User: The target is a DUF3775 domain-containing protein from Hyphomicrobiales, possibly just one domain of it, and the binder is an antibody Fv.

Target: MLTLDPGKVCRIVARARALDTGRPENFPEDRARRELLEIIRTLNEREQVELVALCWVGRRTYAPEEWEEALSEARAAHSERTAEYLAGLPLLADCLEGGLARFGQGCSGFEDGNL

Starting design: VH: EVQLQESGPSLVKPSQTLSLTCSVTGDLDRVYFISWIRKFPGNKLEYMGYILEESMTNYHPSLKSRISITRDTSKNQHYLQLSSVTTEDTATYYCANMSLGYWGEGTLVTVSA VL: DIVLTQSPATLSVTPGDSVSLSCRASQSIDKKLHWYQQKSHESPRLLIKYASKLVSGIPSRFSGSGSGTDFTLSINSVETEDFGMYFCQQSYTGTKTFGGGTKLEIK

This is the structural model for those sequences.
Amino acid sequence: MLTLDPGKVCRIVARARALDTGRPENFPEDRARRELLEIIRTLNEREQVELVALCWVGRRTYAPEEWEEALSEARAAHSERTAEYLAGLPLLADCLEGGLARFGQGCSGFEDGNL
Amino acid sequence: EVQLQESGPSLVKPSQTLSLTCSVTGDLDRVYFISWIRKFPGNKLEYMGYILEESMTNYHPSLKSRISITRDTSKNQHYLQLSSVTTEDTATYYCANMSLGYWGEGTLVTVSA
Amino acid sequence: DIVLTQSPATLSVTPGDSVSLSCRASQSIDKKLHWYQQKSHESPRLLIKYASKLVSGIPSRFSGSGSGTDFTLSINSVETEDFGMYFCQQSYTGTKTFGGGTKLEIK
């Protein structure tokens, strides 16, 4: 069962979306990617592993009923470079939102609350 | 569903580089990453490794100095290279998504002088 | 490096017999042990995930049990199609390993 706080996921989605959609030239891509990486690095190992598994569910590598399999593979692949892997995914925001949606969750309420 | 198929030469000379291709068709999202496994004469299986991205690979420690696993997502292909082969590298080579149970048919590679 | 020791190396049985195949891990791997069947000239076929979860499409005569270091694959009433090699595989570590296999053959 997904235990990662949806609020944490949605903050990551918001930062990742700035990288995915093309941004104003006054937002250097290096800074945006560094900020995304820093947020992901605030997560402990369990949270980073769940984030990877959630992304894989969202991109349809695994079905939601295969959550334990996704989690096990994400744990086995986990390293000090997991945050860099996540921050480098070009469609991270879509994958995470898709994963949340497959667990009956979303980021609409969090966007309102964060603005 | 998903189909995986290995291809490449069936005979390689010692000291050369073994190069294999795994072609993926069907539900491509399900096979996002592909592992390579080989079966030696005598029915022994060895996990070789996989790649998630260029900077995130997982290689069996005994092969780390000789192995390279790469991919081309635009062609839905994964590649295995094993350098400096010897007759002990003679095996049937598989590509697979092991956790979901999708395996290729395997390709026998013989290393012979 | 996690070593999986399978026993017996060969098991000779008559169709209709019920059998158990053993896999022992050199350290605890929780329930991250999977079972494969490989018949002659075929690719490995995943039977059981996570010690006891039967894979969709696999006959119910196959079952698995165990946790930690000791694992068992059971076949209730062996059929002629079941003869072949059986391997256990652990996914507790990133470097996955296989057992040496048990050959199930006709007596």

How does the design sit?

Expert: All structures and binding changes here come from computer prediction, not lab measurement. Numbering runs sequentially along each chain; binder residues are marked VH or VL, and unmarked residues are the target's.

VH CDR-H1 lies along W56, R59 and the R60 to E66 loop, CDR-H2 covers Y85, and CDR-H3 meets Y62. VL faces the helix bearing E69, S72, E73 and R75, with salt bridges from VL K49 to E69 and VL K96 to E73.

User: VH D29 rests against R60 and makes a backbone hydrogen bond with T61. Is the design a worse binder after VH D29K?

Expert: Yes, it is predicted to bind worse, and no reliable pose emerges. A lysine may be repelled by R59 and R60.

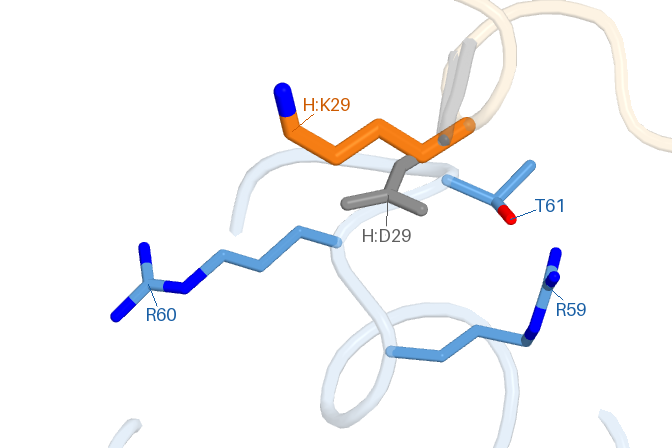
VH D29K near R59, R60 and T61, with the old side chain gray, the new one orange and target residues blue. Throughout, dashed lines are the polar contacts of just the one model drawn; a bond that most other predictions lack is treated as absent in the text.

User: VH E53, in CDR-H2, touches Y85. Does VH E53S lose or gain affinity?

Expert: It gains predicted affinity and becomes the parent sequence, the best so far, on which further mutations are made. Serine still touches Y85, though VH L100 leaves Y62. A small neutral residue may fit this spot better than an acid.

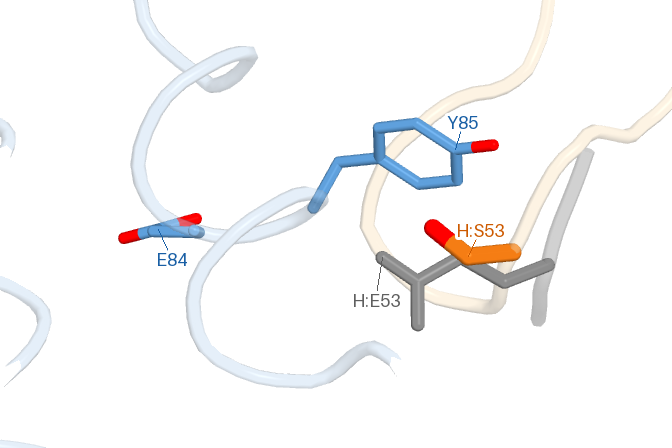
VH E53S beside E84 and Y85.

User: VH Y32 contacts W56, R59, T61 and Y85, hydrogen bonding to the last, and VH S55 has a backbone hydrogen bond with R81. Does VH Y32W with VH S55E strengthen binding?

Expert: No, predicted binding gets far weaker, with no dependable pose. Tryptophan may crowd the site, but either mutation could be responsible.

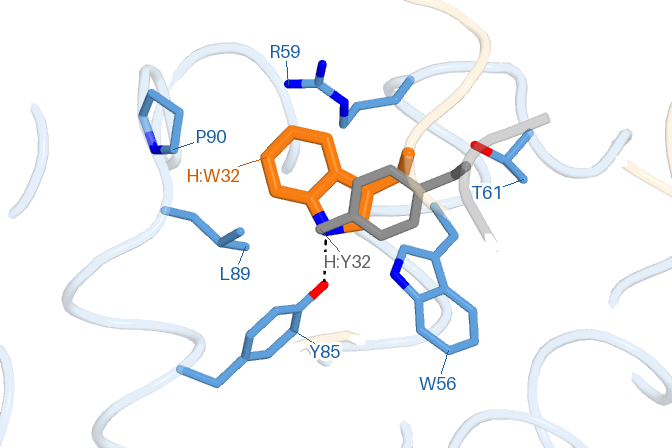
VH Y32W among W56, R59, T61 and Y85.

User: VH D29 and VH Y32 both touch the target around T61. Is the candidate with VH D29E and VH Y32I a worse binder?

Expert: No, it is predicted to bind about the same, so the parent sequence stays. Glutamate makes a backbone hydrogen bond with R59, while isoleucine keeps W56, R59 and T61 but loses Y85. The hydrogen bonds from VH R30 to T61 and VH S55 to R81 also go, so these appear dispensable here.

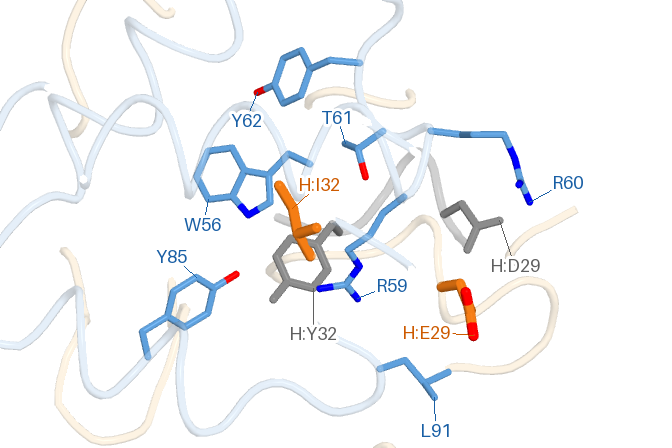
VH Y32I and VH D29E near W56, R59, R60 and T61.

User: VH F33 contacts W56, Y62 and E73, and VL Y50 lies against E69 and S72. Does VH F33L with VL Y50W lose or gain affinity?

Expert: Neither, by prediction, and it is not kept. Leucine retains only E73, while tryptophan adds E68. VH Y50 gains a hydrogen bond to the A77 backbone and VH L100 returns to Y62, so gains may offset losses.

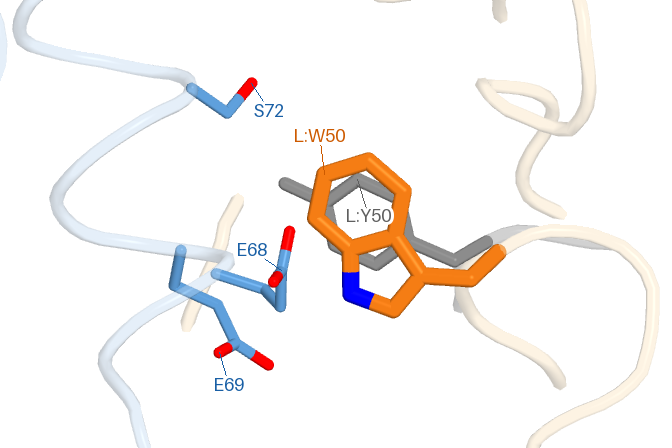
VL Y50W beside E68, E69 and S72, with the old binder laid onto the new pose.

User: Back to VH Y32, by W56 and Y85, and VH S55, by R81. Does VH Y32D with VH S55Y strengthen binding?

Expert: No, computed binding is far weaker and the pose is uncertain. Aspartate probably suits this partly aromatic patch poorly, though the added tyrosine may also hurt.

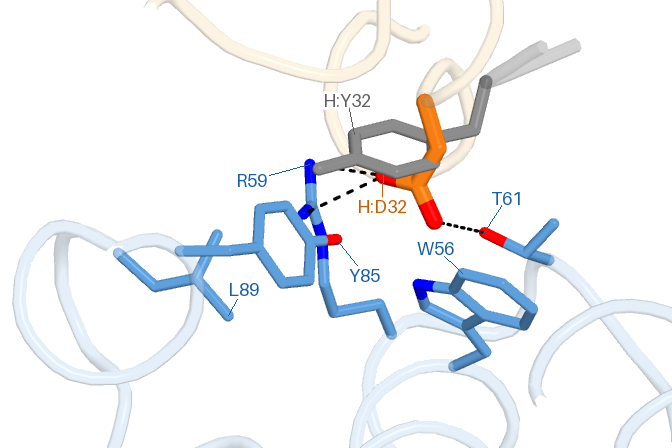
VH Y32D near W56, R59, T61 and Y85.

User: VH D29 touches R60 and T61, and VH S53 touches Y85. Is VH D29L with VH S53D worse than the parent sequence?

Expert: Yes, it is expected to bind worse. Leucine keeps the T61 bond but loses R60, and aspartate stays against Y85. VH Y50 gains a hydrogen bond to E73, but VH Y32 loses W56, T61 and its bond to Y85. Restoring an acid at VH 53 may contribute.

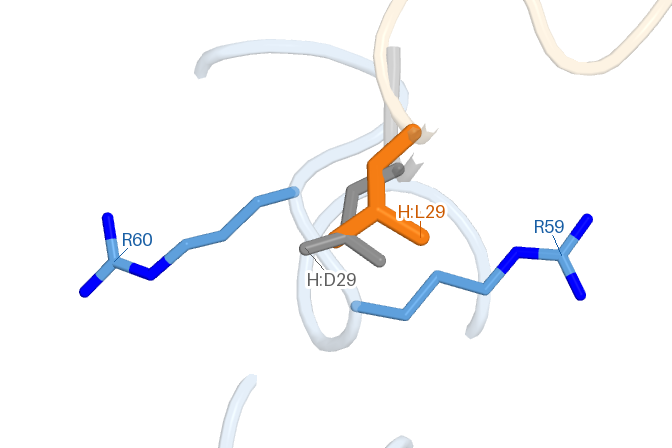
VH D29L near R59 and R60.

User: VH R30 bonds to the T61 backbone and forms a salt bridge with E66, while framework residue VL K49 pairs with E69. Does VH R30A with VL K49R lose or gain affinity?

Expert: It loses a great deal of predicted affinity and has no settled pose. Alanine cannot make the E66 bridge, a plausible cause, although the VL change is not tested alone.

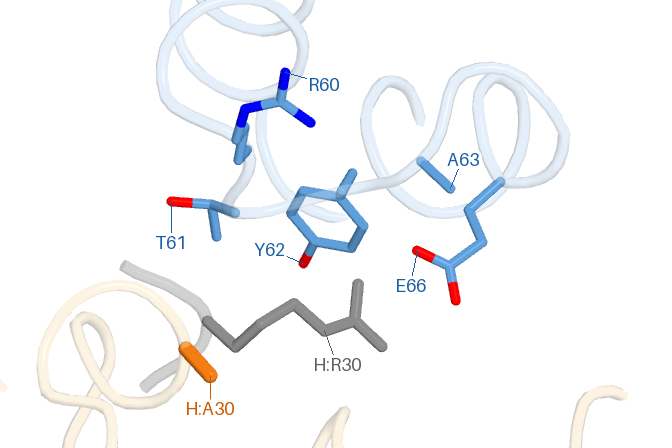
VH R30A near T61 and E66, with the variant laid onto the earlier pose.

User: VH D29 sits against R60, and VL Y92 in CDR-L3 just brushes A76. Does VH D29G with VL Y92R strengthen binding?

Expert: No, modelled binding falls sharply, without a trustworthy pose. Glycine could loosen CDR-H1, or arginine could be repelled by R75.

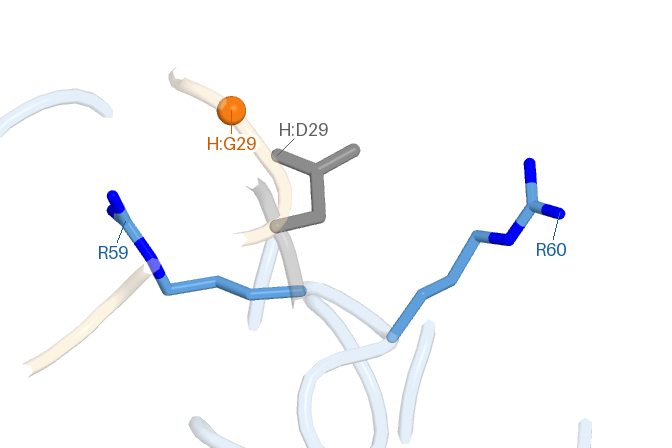
VH D29G near R59 and R60.

User: VL T93 only grazes A76. Is the design a worse binder after VL T93H?

Expert: Yes, it is predicted to bind worse. Histidine finds no lasting contact, VH D29 loses R60, and VH Y50 gains a hydrogen bond to E73. These shifts don't clearly explain the drop.

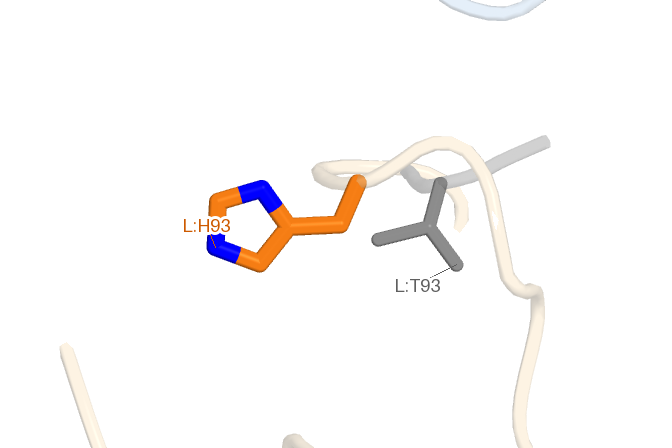
VL T93H, with no target residue close enough to draw.

User: Again take VH D29, by R60 and T61, and VH S53, by Y85. Does VH D29E with VH S53K lose or gain affinity?

Expert: It loses heavily in predicted affinity, and its placement is unreliable. VH D29E was tolerated in another pairing, which casts suspicion on the long, charged lysine without proving it responsible.

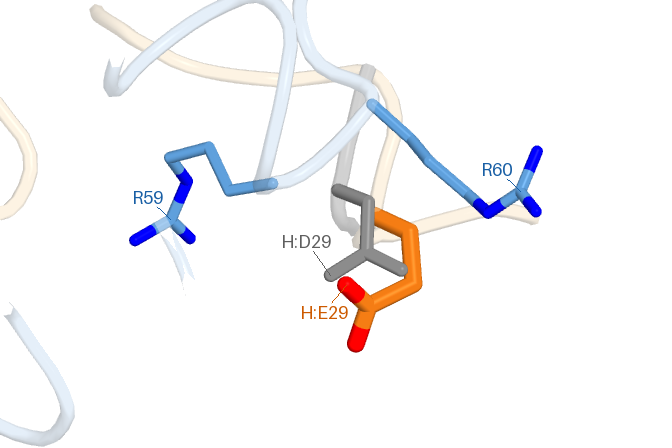
VH D29E near R59 and R60, with the variant laid onto the earlier pose.

User: VH L52 nestles against W56 and Y85, while VH E54 has no consistent contact. Does VH L52S with VH E54M strengthen binding?

Expert: No, expected binding is far weaker, with no clear pose. Lost hydrophobic contact with the two rings is a likely reason, though the methionine may share the blame.

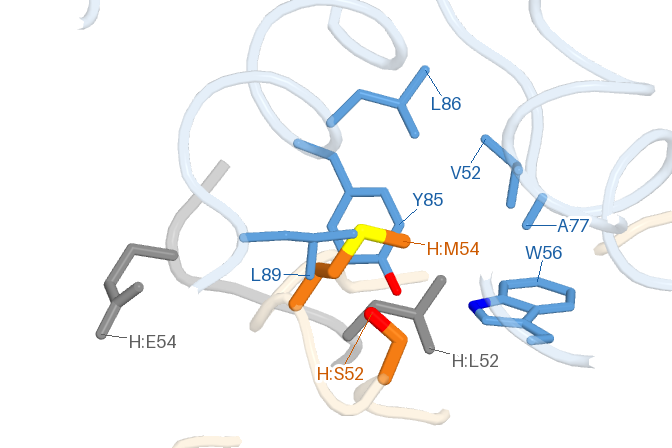
VH E54M and VH L52S near W56, A77 and Y85, with the variant laid onto the earlier pose.

User: With VH L52 on those same rings and VL Y50 on E69 and S72, is VH L52H with VL Y50V a worse binder?

Expert: Yes, far worse by prediction, and the pose is in doubt. Histidine is more polar than leucine and valine covers less than tyrosine, so either could matter.

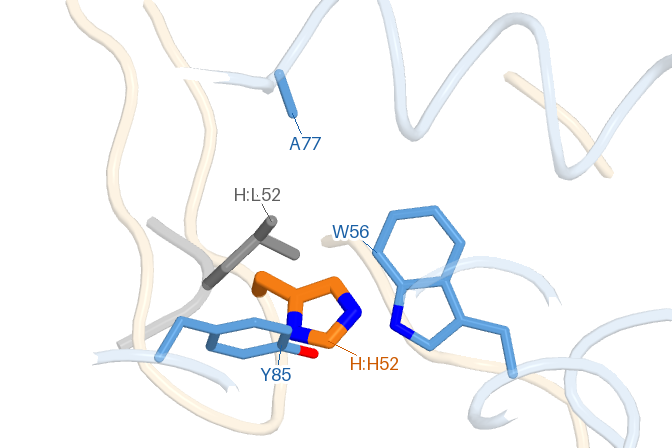
VH L52H near W56, A77 and Y85, with the variant laid onto the earlier pose.

User: VH R30 holds T61 and E66, and VL G94 lightly touches A76. Does VH R30D with VL G94W lose or gain affinity?

Expert: It suffers a large predicted loss and yields no firm pose. Aspartate would likely repel E66, and tryptophan may not fit where glycine sat.

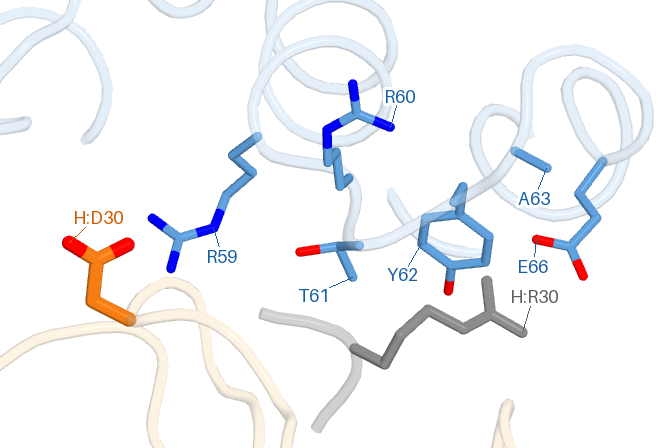
VH R30D near R60, T61 and E66, with the variant laid onto the earlier pose.

User: VH F33 touches W56, Y62 and E73. Does VH F33L alone strengthen binding?

Expert: No, predicted binding gets far weaker, with no credible pose. In this parent sequence leucine seems unable to replace the ring, suggesting that VL Y50W compensated earlier.

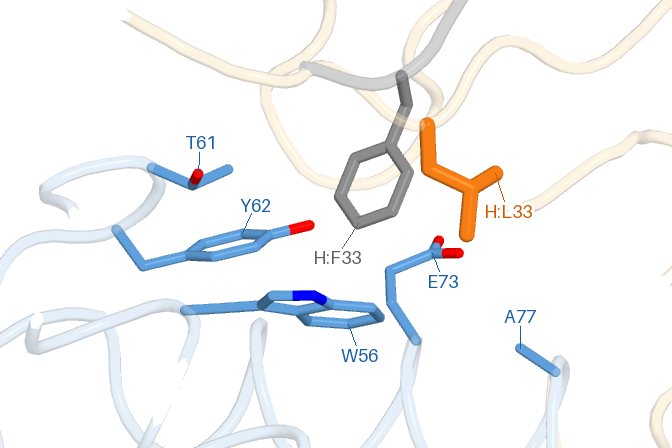
VH F33L among W56, Y62 and E73.

User: VH L52 contacts W56 and Y85. Is the design a worse binder after VH L52D alone?

Expert: Yes, it is computed to bind far worse, and no convincing pose remains. Burying a charge against aromatic rings is probably costly, and all three polar replacements fit a preference for hydrophobicity here.

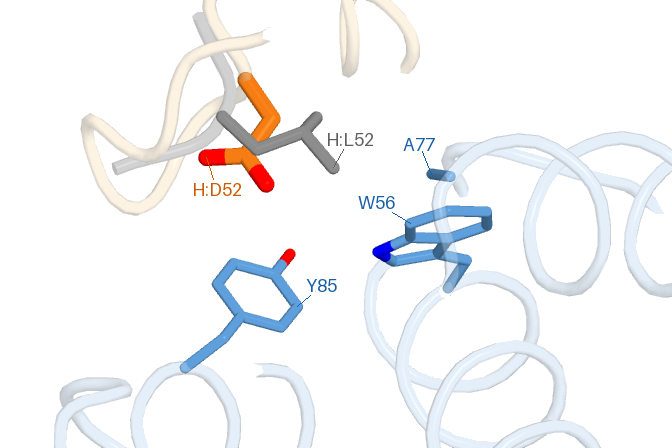
VH L52D near W56, A77 and Y85, with the variant laid onto the earlier pose.

User: VH D29 touches R60 and T61, while VL K32 in CDR-L1 touches S72 and lies near the like charge of R75. Does VH D29N with VL K32Y lose or gain affinity?

Expert: It gains greatly in predicted affinity and becomes the parent sequence. Asparagine keeps aspartate's contacts, while tyrosine lies against S72 and R75 and hydrogen bonds to R75. VL K31 gains a salt bridge with E68, VH L100 regains Y62, VH M56 trades A77 for R81, and VH Y32 leaves W56. Replacing repulsion with favorable contact at R75 is a plausible explanation, but neither mutation is isolated.

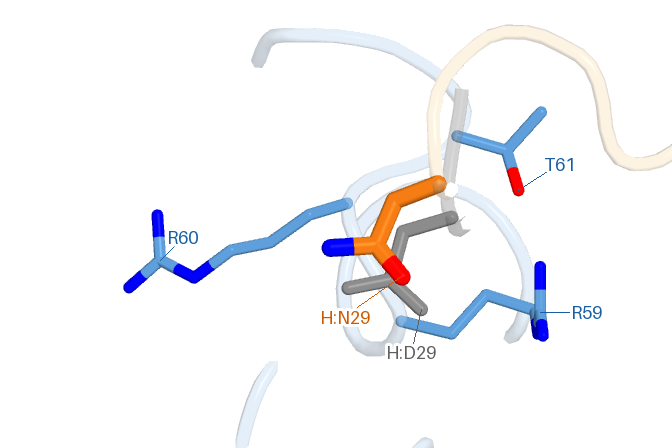
VH D29N beside R59, R60 and T61.

User: VH F33 now contacts W56, T61 and Y62, and VH G101 in CDR-H3 has no stable contact. Does VH F33L with VH G101S strengthen binding?

Expert: Yes, it strengthens predicted binding, and both mutations are kept. Leucine touches only W56 and serine makes no lasting contact, but VH M98 now reaches W56 and E73, and VH S99 hydrogen bonds to E69. VH L100 leaves Y62, VL Y50 leaves E68, and VL Y32 loses its hydrogen bond to R75. CDR-H3 may be settling into space the ring vacates, so the effect of VH F33L appears to depend on its surroundings.

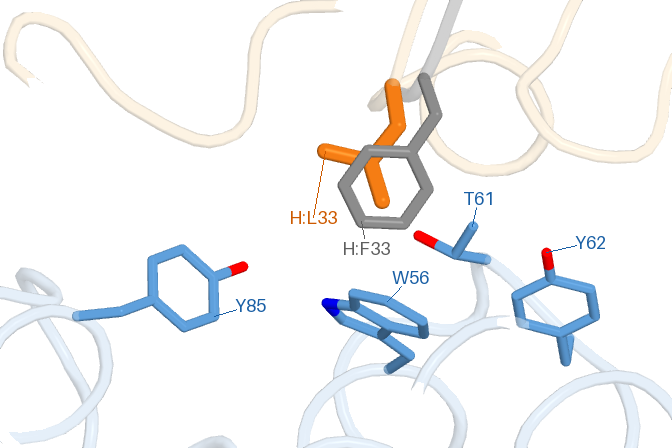
VH F33L near W56, T61, Y62 and Y85.

User: Which design is best overall?

Expert: That last candidate, with VH D29N, F33L, E53S and G101S plus VL K32Y. It is predicted to bind far better than the start, with a confidently modelled interface.

Final design: VH: EVQLQESGPSLVKPSQTLSLTCSVTGDLNRVYLISWIRKFPGNKLEYMGYILSESMTNYHPSLKSRISITRDTSKNQHYLQLSSVTTEDTATYYCANMSLSYWGEGTLVTVSA VL: DIVLTQSPATLSVTPGDSVSLSCRASQSIDKYLHWYQQKSHESPRLLIKYASKLVSGIPSRFSGSGSGTDFTLSINSVETEDFGMYFCQQSYTGTKTFGGGTKLEIK

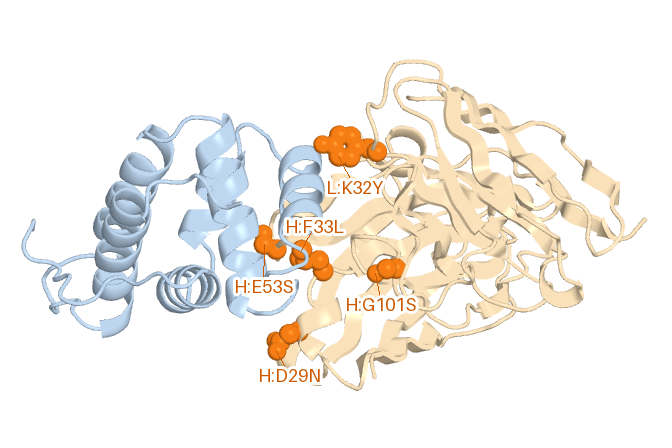
The final complex, with the target pale blue, the binder pale orange and the changed side chains as orange spheres.

User: What does this target want from a binder?

Expert: The predictions favor hydrophobic cover for W56 and Y85, supplied by VH L33, L52, M56 and M98, with a small neutral serine at VH 53. Along R59 to T61 they favor asparagine or aspartate at VH 29 and tyrosine at VH 32, where isoleucine passes in one pairing.

The best design meets the acids E66, E69 and E73 with positive charges at VH R30, VL K49 and VL K96, and adds hydrogen bonds from VH S99 to Y62 and E69. Aromatic residues at VL 32 and VL 50 cover the helix around S72 and R75.

The predictions argue against polar residues at VH 52, lysine at VH 29, histidine at VL 93, and shrinking VH F33 without supporting changes. On evidence that comes largely from paired mutations, they also discourage charge at VH 53, positive charge beside R75, and giving up VH R30.